Student: What surface of the target does this binder cover?

Tutor: The target is mitochondrial ribosomal protein S34 from Chloropicon roscoffensis. The binder, a nanobody, lies across several strands and their neighbouring loops, where hydrophobic and charged side chains mingle. Every structure and outcome we discuss is a computed prediction, unverified by measurement.

Student: The target sequence is: MAAPLKQGVKLFEIVKKLPGLGIGRTVTRVTWPSDSYWRIVDVKPKVDGNSGKIWGYKVWKGEKQTSDHCKVFGSAKKVWTLLPKDAHPEKL

The starting nanobody, our first template, is: QVQLVESGGGLVQPRGSLRLSCAASGFISDIVLRSWYRQAPGKEREMVSTIIMKTGKENYSDSVKGRFTISRDNAKNTVYLHMNSLKPEDTAVYYCNAMQVYYDPWGQGTQVTVSS

Folding the sequences together gives this model.
Amino acid sequence: MAAPLKQGVKLFEIVKKLPGLGIGRTVTRVTWPSDSYWRIVDVKPKVDGNSGKIWGYKVWKGEKQTSDHCKVFGSAKKVWTLLPKDAHPEKL
Amino acid sequence: QVQLVESGGGLVQPRGSLRLSCAASGFISDIVLRSWYRQAPGKEREMVSTIIMKTGKENYSDSVKGRFTISRDNAKNTVYLHMNSLKPEDTAVYYCNAMQVYYDPWGQGTQVTVSS
Repeated sequence: MAAPLKQGVKLFEIVKKLPGLGIGRTVTRVTWPSDSYWRIVDVKPKVDGNSGKIWGYKVWKGEKQTSDHCKVFGSAKKVWTLLPKDAHPEKL
Repeated sequence: QVQLVESGGGLVQPRGSLRLSCAASGFISDIVLRSWYRQAPGKEREMVSTIIMKTGKENYSDSVKGRFTISRDNAKNTVYLHMNSLKPEDTAVYYCNAMQVYYDPWGQGTQVTVSS
């Protein structure tokens, strides 16, 4: 369990505020261990702009859990937070 | 691993056009998403456009919609950014990026300068 208390939000509350709807960004659940997250690949908002479908790929404790991007389930739960752009930095 | 090399930057007049290229080499089979970003002096790096490699779906930032087009040539492992109706505010270093499972390789950047 993460030491600081965080209040999570619905996933669409995060992505709707981001440039490009958060495509290319990384999100996690406030209760998840380190190195566990979703990489956002696509977002299709509904007409109201406050909900919709989100696809990505899941990494759990540093290991890819899917062979390809898939639908993110549980997006309506108030458990999500945005990771910084360099939370998974690439070094050349 | 994967290397990305941008090219095609330069000095261009307002309302002009420019095509950027991003050639990928190395172990490219795991790339999920290819993207263009840009960074102007004193500003944060921002997303410009993305393409999902499996489906070909394109996304654009609001600032470039209708003016820029992303495309790809799979035989050359290259993505392009065709920039039209260029404005001085498009002046920036443009970077390409690739999303893999554990790595997000970046190119070195190519300068685009739109004269005022």

Numbering runs sequentially along each chain, with no antibody scheme. What is the expected outcome of I52→F with Q100→V?

Tutor: Probably diminished binding. In the template, I52 in CDR2 rests against target V41 and D42, and Q100 in CDR3 makes a backbone hydrogen bond to target R39. The mutant cannot be placed reliably. An aromatic ring may be too bulky at 52, or valine may disturb CDR3. We keep the template.

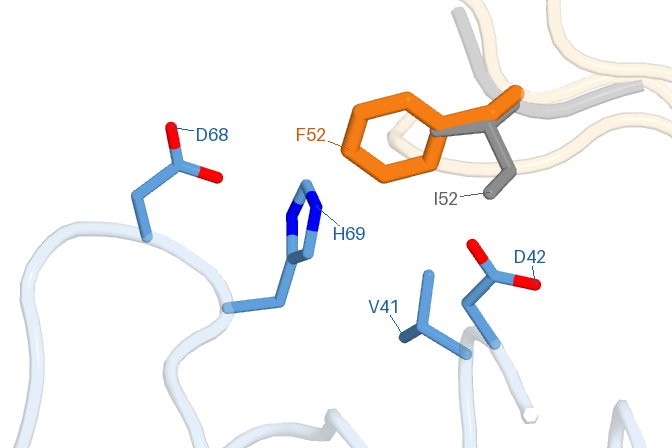
I52→F is overlaid on the template's pose near target V41, D42, D68 and H69, with the old side chain gray, the new one orange and target residues blue. The close-ups each come from a single predicted structure, whose polar contacts are dashed; the description keeps to bonds found in a majority of the models.

Student: If we introduce K57→R and Y103→R, should we expect improvement?

Tutor: Yes, improvement is expected. In CDR2, R57 keeps lysine's salt bridge to target D42 and adds a hydrogen bond to the target V43 backbone, despite approaching the like charge of target K44. Binder N59 also gains a hydrogen bond to D42. In CDR3, Y103 lies against target E90, whereas R103 only grazes E90 and R39. Arginine's broad hydrogen-bonding tip at 57 is a plausible reason, though neither replacement is isolated. Both enter the template.

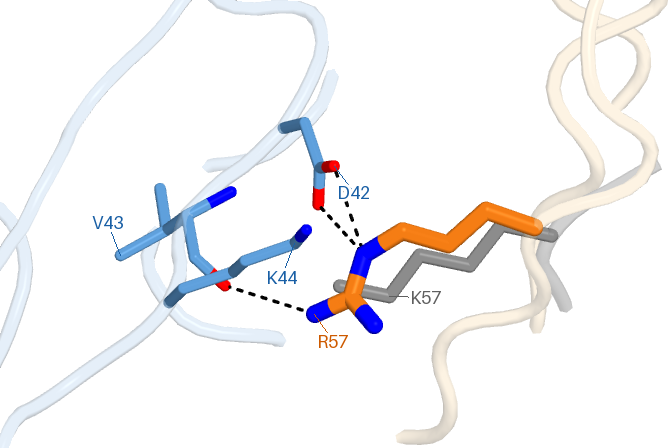
K57→R is shown beside target D42, V43 and K44.

Student: Does I52→R leave binding better or worse?

Tutor: Much worse, by prediction. Isoleucine contacts target V41 and D42, but with arginine the model finds no dependable arrangement. Although acidic D42 is close, this CDR2 site may favor a compact hydrophobic side chain, which would also fit the phenylalanine mutant. I52 stays.

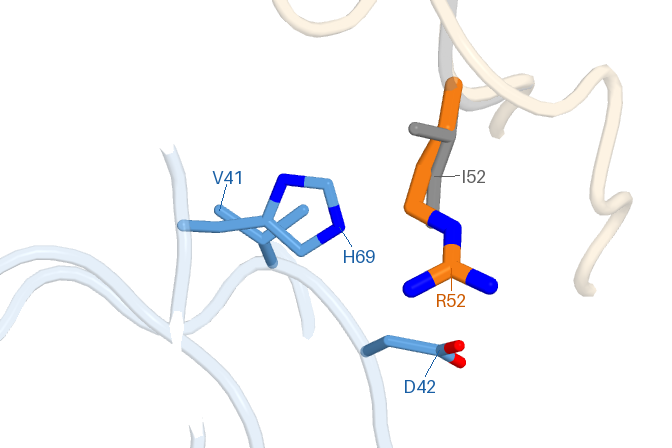
I52→R is overlaid on the template's pose near target V41, D42 and H69.

Student: Does L33→I damage binding?

Tutor: It doesn't; predicted binding improves. This CDR1 leucine only brushes target I23 and V41, while isoleucine settles against both, perhaps because it branches nearer the backbone. The binder also shifts. Its Y37 meets target K85, its M47 moves from target G20 to P19, and its V101 gains a backbone hydrogen bond to target R39. Binder N59 lets go of target I23 and D42. I33 is carried forward.

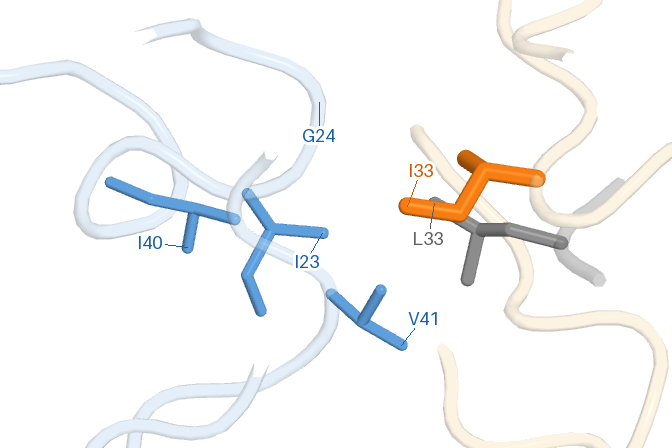
L33→I is shown among target I23, G24, I40 and V41.

Student: Is a mutant with Y102→Q and R103→M stronger or weaker?

Tutor: Far weaker, the model predicts. In the template's CDR3, Y102 leans on target V59 and K64 and hydrogen-bonds to the K64 backbone, while R103 skims target R39 and L92. The mutant's position is uncertain. Losing the ring's nonpolar surface may matter most, but the replacements come together. Neither is kept.

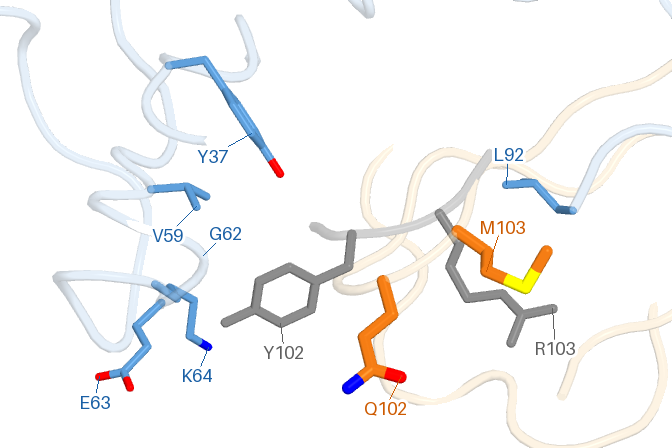
Y102→Q and R103→M are overlaid on the template's pose near target V59, E63, K64 and L92.

Student: What should we expect from N59→L?

Tutor: Probably improved binding. Asparagine at this CDR2 position touches target G20, and leucine covers both G20 and I23. A nonpolar side chain likely suits that hydrophobic spot better than an amide. Binder M99 replaces V32 and I52 against target V41, and binder R103 gains a backbone hydrogen bond to target R39. L59 joins the template.

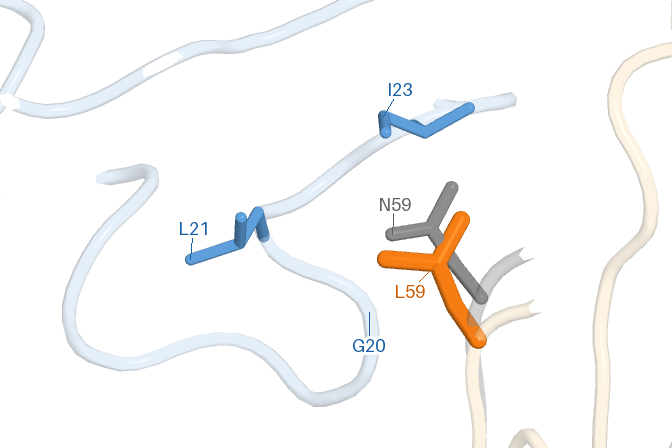
N59→L is shown beside target G20, L21 and I23.

Student: Would R103→G improve the binder?

Tutor: No, expect no meaningful change. This CDR3 residue bonds to target R39 through its backbone, which glycine does too. Binder M99 slips off target V41, with little apparent cost. The arginine side chain seems dispensable here, but without a gain the template retains it.

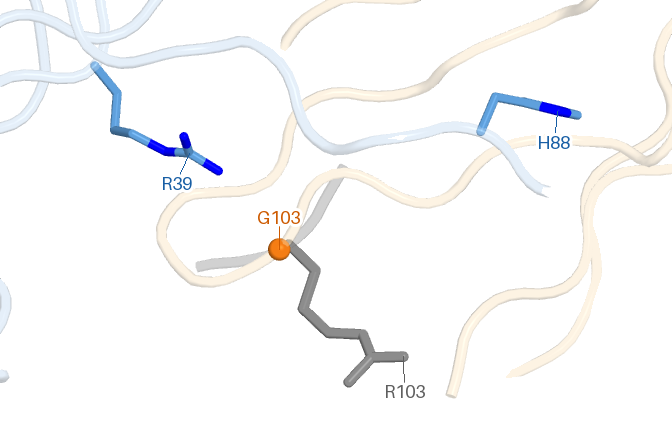
R103→G is shown near target R39 and H88.

Student: Is binding better or worse with I33→V?

Tutor: It is predicted to be much worse. Valine still touches target I23 and V41 from CDR1, so the local contacts don't explain the size of the drop. Elsewhere, binder Y37 and N97 lose target K85, and binder R103 loses its bond to target R39, although binder K54 reaches target H69 and binder Y102 bonds to the target G62 backbone. Isoleucine's exact shape may help seat the whole binder, so it stays.

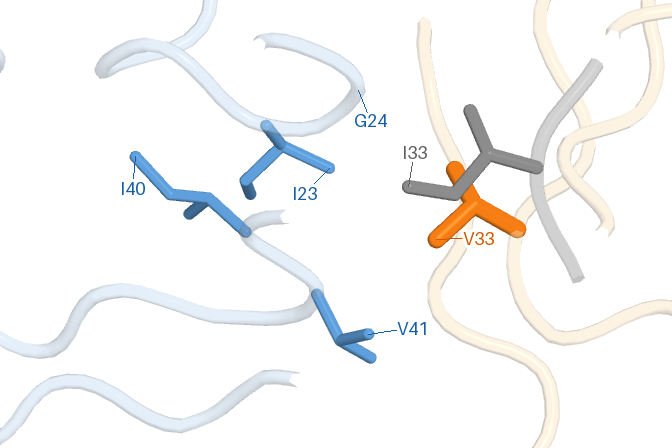
I33→V is shown among target I23, G24, I40 and V41.

Student: Do R57→K and L59→N together harm binding?

Tutor: They do; predicted binding suffers badly. In the template, R57 engages target D42 and the V43 backbone, and L59 covers target G20 and I23. Restoring both original CDR2 residues leaves no trustworthy placement. That fits the earlier gains at these positions, without telling us which reversal costs more. The template stands.

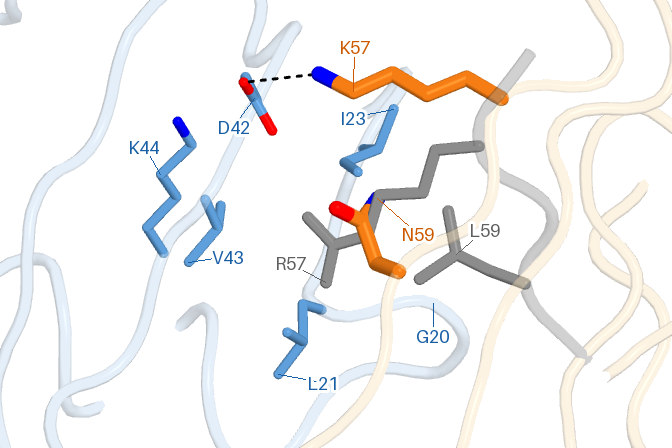
R57→K and L59→N are shown near target G20, I23, D42 and V43.

Student: Stronger or weaker with L59→R and R103→K?

Tutor: Much weaker in the prediction. R59 keeps target I23, leaves G20, and gains a salt bridge to target D42 and a hydrogen bond to the V43 backbone. However, binder R57 loses its own V43 bond and sits near positive target K44, so the arginines may be competing. K103 loses the backbone bond to target R39. Binder V32 and I52 regain target V41 as M99 leaves it. We adopt neither replacement.

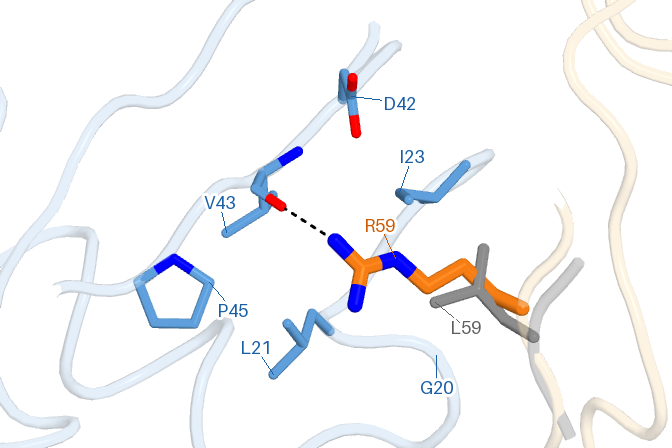
L59→R is shown near target G20, I23, D42 and V43.

Student: What is the likely outcome of V101→Q with D104→E?

Tutor: Probably greatly diminished binding. In CDR3, V101 nestles against target Y57 and K64 and makes a backbone hydrogen bond to target R39. Binder D104 forms salt bridges with target R39 and K85 and a backbone bond to target H88. The mutant has no convincing fit. Glutamine adds polarity, and glutamate holds the same charge farther out; either could be disruptive. The template is unchanged.

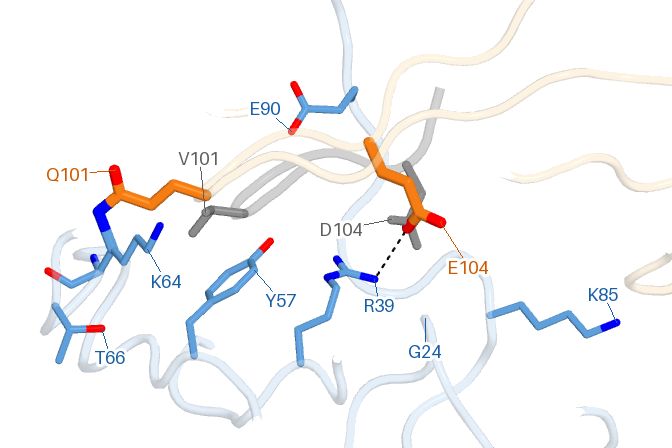
V101→Q and D104→E are shown near target R39, Y57, K64 and K85.

Student: Should I33→M with L59→A bring an improvement?

Tutor: No, expect a steep decline. Binder I33 lies against target I23 and V41, and binder L59 against target G20 and I23. The model cannot settle where the mutant sits. Flexible methionine and short alanine may cover I23 poorly, though their effects can't be separated. Both are dropped.

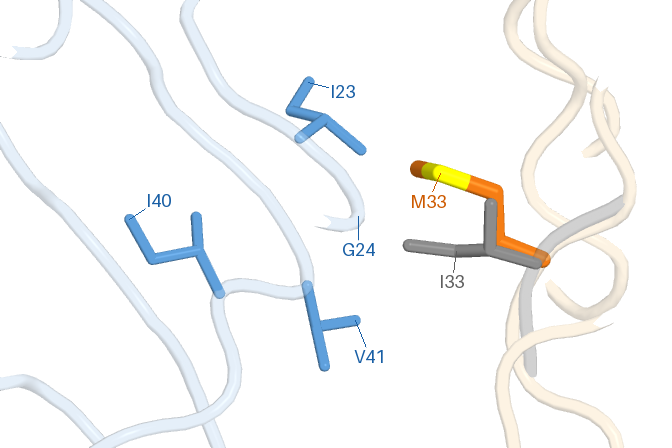
I33→M is overlaid on the template's pose near target I23, G24, I40 and V41.

Student: Do V32→I and Y102→L leave binding better or worse?

Tutor: Better, as modelled. In CDR1, V32 touches target Y57, and the longer isoleucine reaches V41 as well. In CDR3, L102 gives up tyrosine's hydrogen bond to the target K64 backbone but keeps V59 and K64 and adds E63. Binder I52, R57 and M99 lose contact with target D42, V43 and V41, respectively. Better nonpolar fit may outweigh those losses, though neither replacement earns the credit alone. Both enter the template.

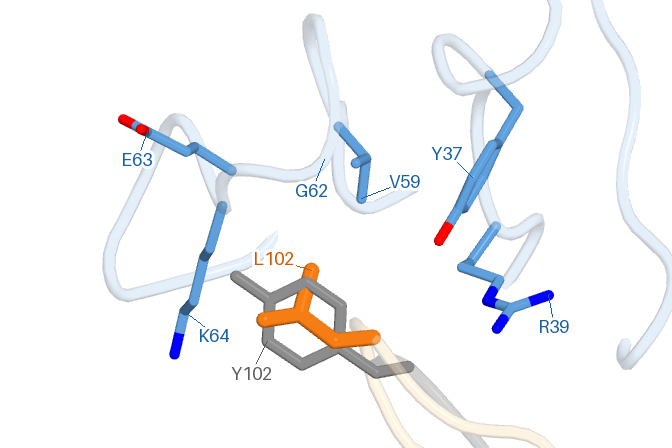
Y102→L is shown beside target V59, G62, E63 and K64.

Student: Is D104→M damaging?

Tutor: It is; expected binding falls sharply. This CDR3 aspartate forms a salt bridge with target K85, which neutral methionine cannot do, and the mutant cannot be positioned with any certainty. Since it is the only replacement, it points to the value of aspartate here, probably through its charge. D104 stays.

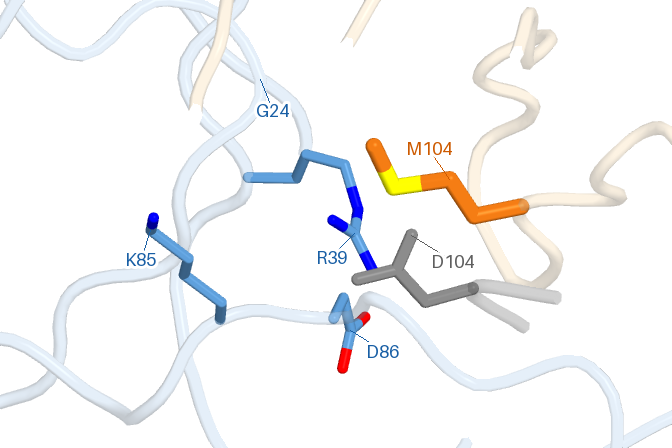
D104→M is shown near target R39, K85 and D86.

Student: Is binding stronger or weaker with L59→K and L102→H?

Tutor: Far weaker, by prediction. K59 keeps target I23 but loses G20, while H102 keeps target E63 but loses V59 and K64. Binder I52 moves from target I23 to V41 and D42, binder I33 leaves target G24, and binder N97 loses its bond to target K85. Both replacements put polar groups where leucine supplies hydrophobic contact, a plausible cost. The leucines remain.

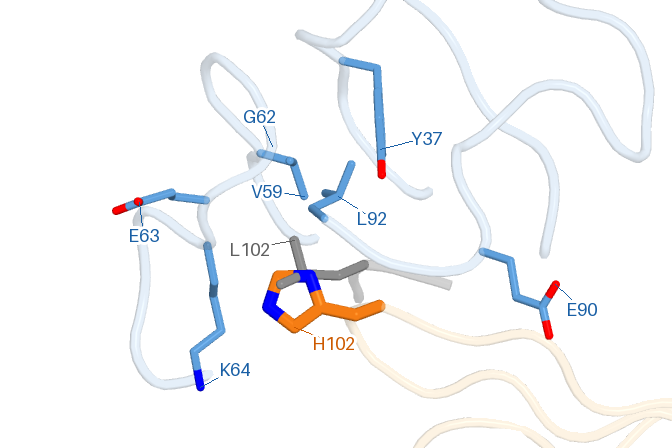
L102→H is shown near target V59, E63 and K64.

Student: What is expected from L59→R with Q100→R?

Tutor: Probably much poorer binding. In the template, L59 covers target G20 and I23, and Q100 bonds through its backbone to target R39. No reliable arrangement emerges for the mutant. Arginine at 59 again accompanies a decline, but arginine at 100 might also be repelled by R39. We keep the template.

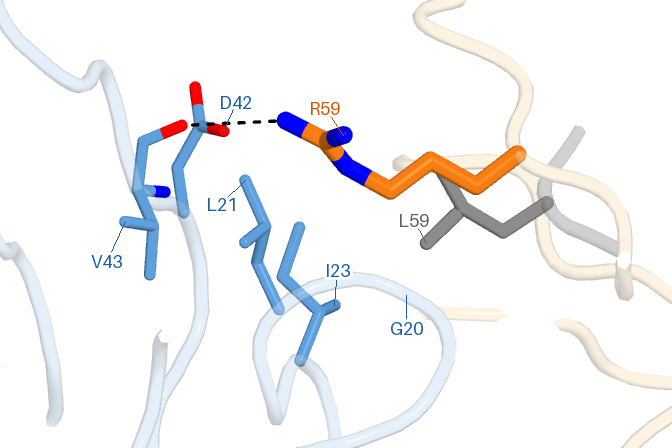
L59→R is shown near target G20, I23, D42 and V43.

Student: Would I32→L improve things?

Tutor: No, expect a decline. Isoleucine spans target V41 and Y57 from CDR1, whereas leucine touches only Y57. Binder R57 regains its hydrogen bond to the target V43 backbone, apparently without compensating. The two side chains are equal in size, so branching probably decides the fit. I32 stays.

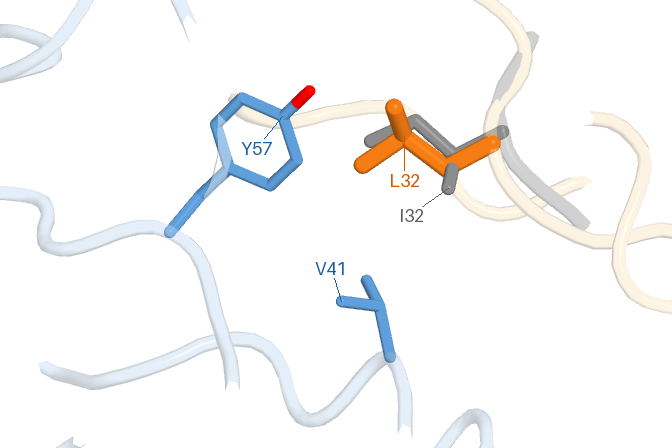
I32→L is shown beside target V41 and Y57.

Student: Which design comes out best overall?

Tutor: The template carrying V32→I, L33→I, K57→R, N59→L, Y102→L and Y103→R. It is predicted to bind far better than the starting nanobody, with a confidently modelled interface.

Its sequence is: QVQLVESGGGLVQPRGSLRLSCAASGFISDIIIRSWYRQAPGKEREMVSTIIMKTGRELYSDSVKGRFTISRDNAKNTVYLHMNSLKPEDTAVYYCNAMQVLRDPWGQGTQVTVSS

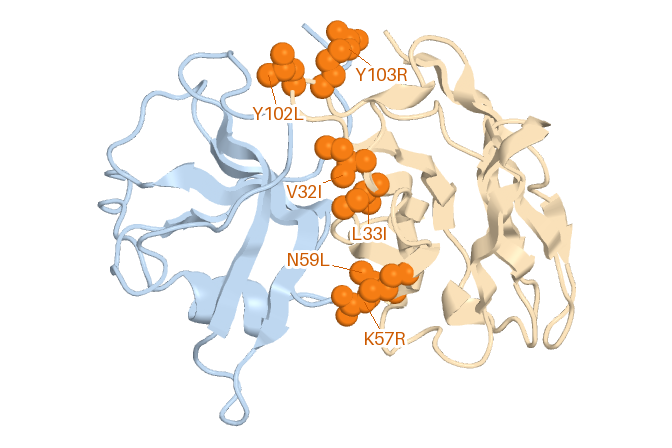
The whole final complex shows the target in pale blue, the binder in pale orange and the side chains that differ from the start as orange spheres.

Student: So what does this target want from a binder?

Tutor: The predictions favor closely fitted hydrophobic side chains over target G20, I23, V41 and Y57, supplied by binder I32, I33, I52 and L59. They favor binder R57 paired with target D42, and binder D104 paired with target K85, which binder Y37, N97 and W106 also contact. In CDR3, Q100 and V101 hold target R39 through their backbones, while nonpolar V101 and L102 cover the patch around target Y57, V59 and K64. The side chain at binder 103 appears to matter little.

The predictions argue against bulky or charged residues at binder 52 and against removing the acid at 104. Less directly, they disfavor polar or very small residues at 59 and glutamine or histidine at 102. Even conservative swaps need care, since leucine at 32, and leucine or valine at 33, are all predicted to bind less well than isoleucine.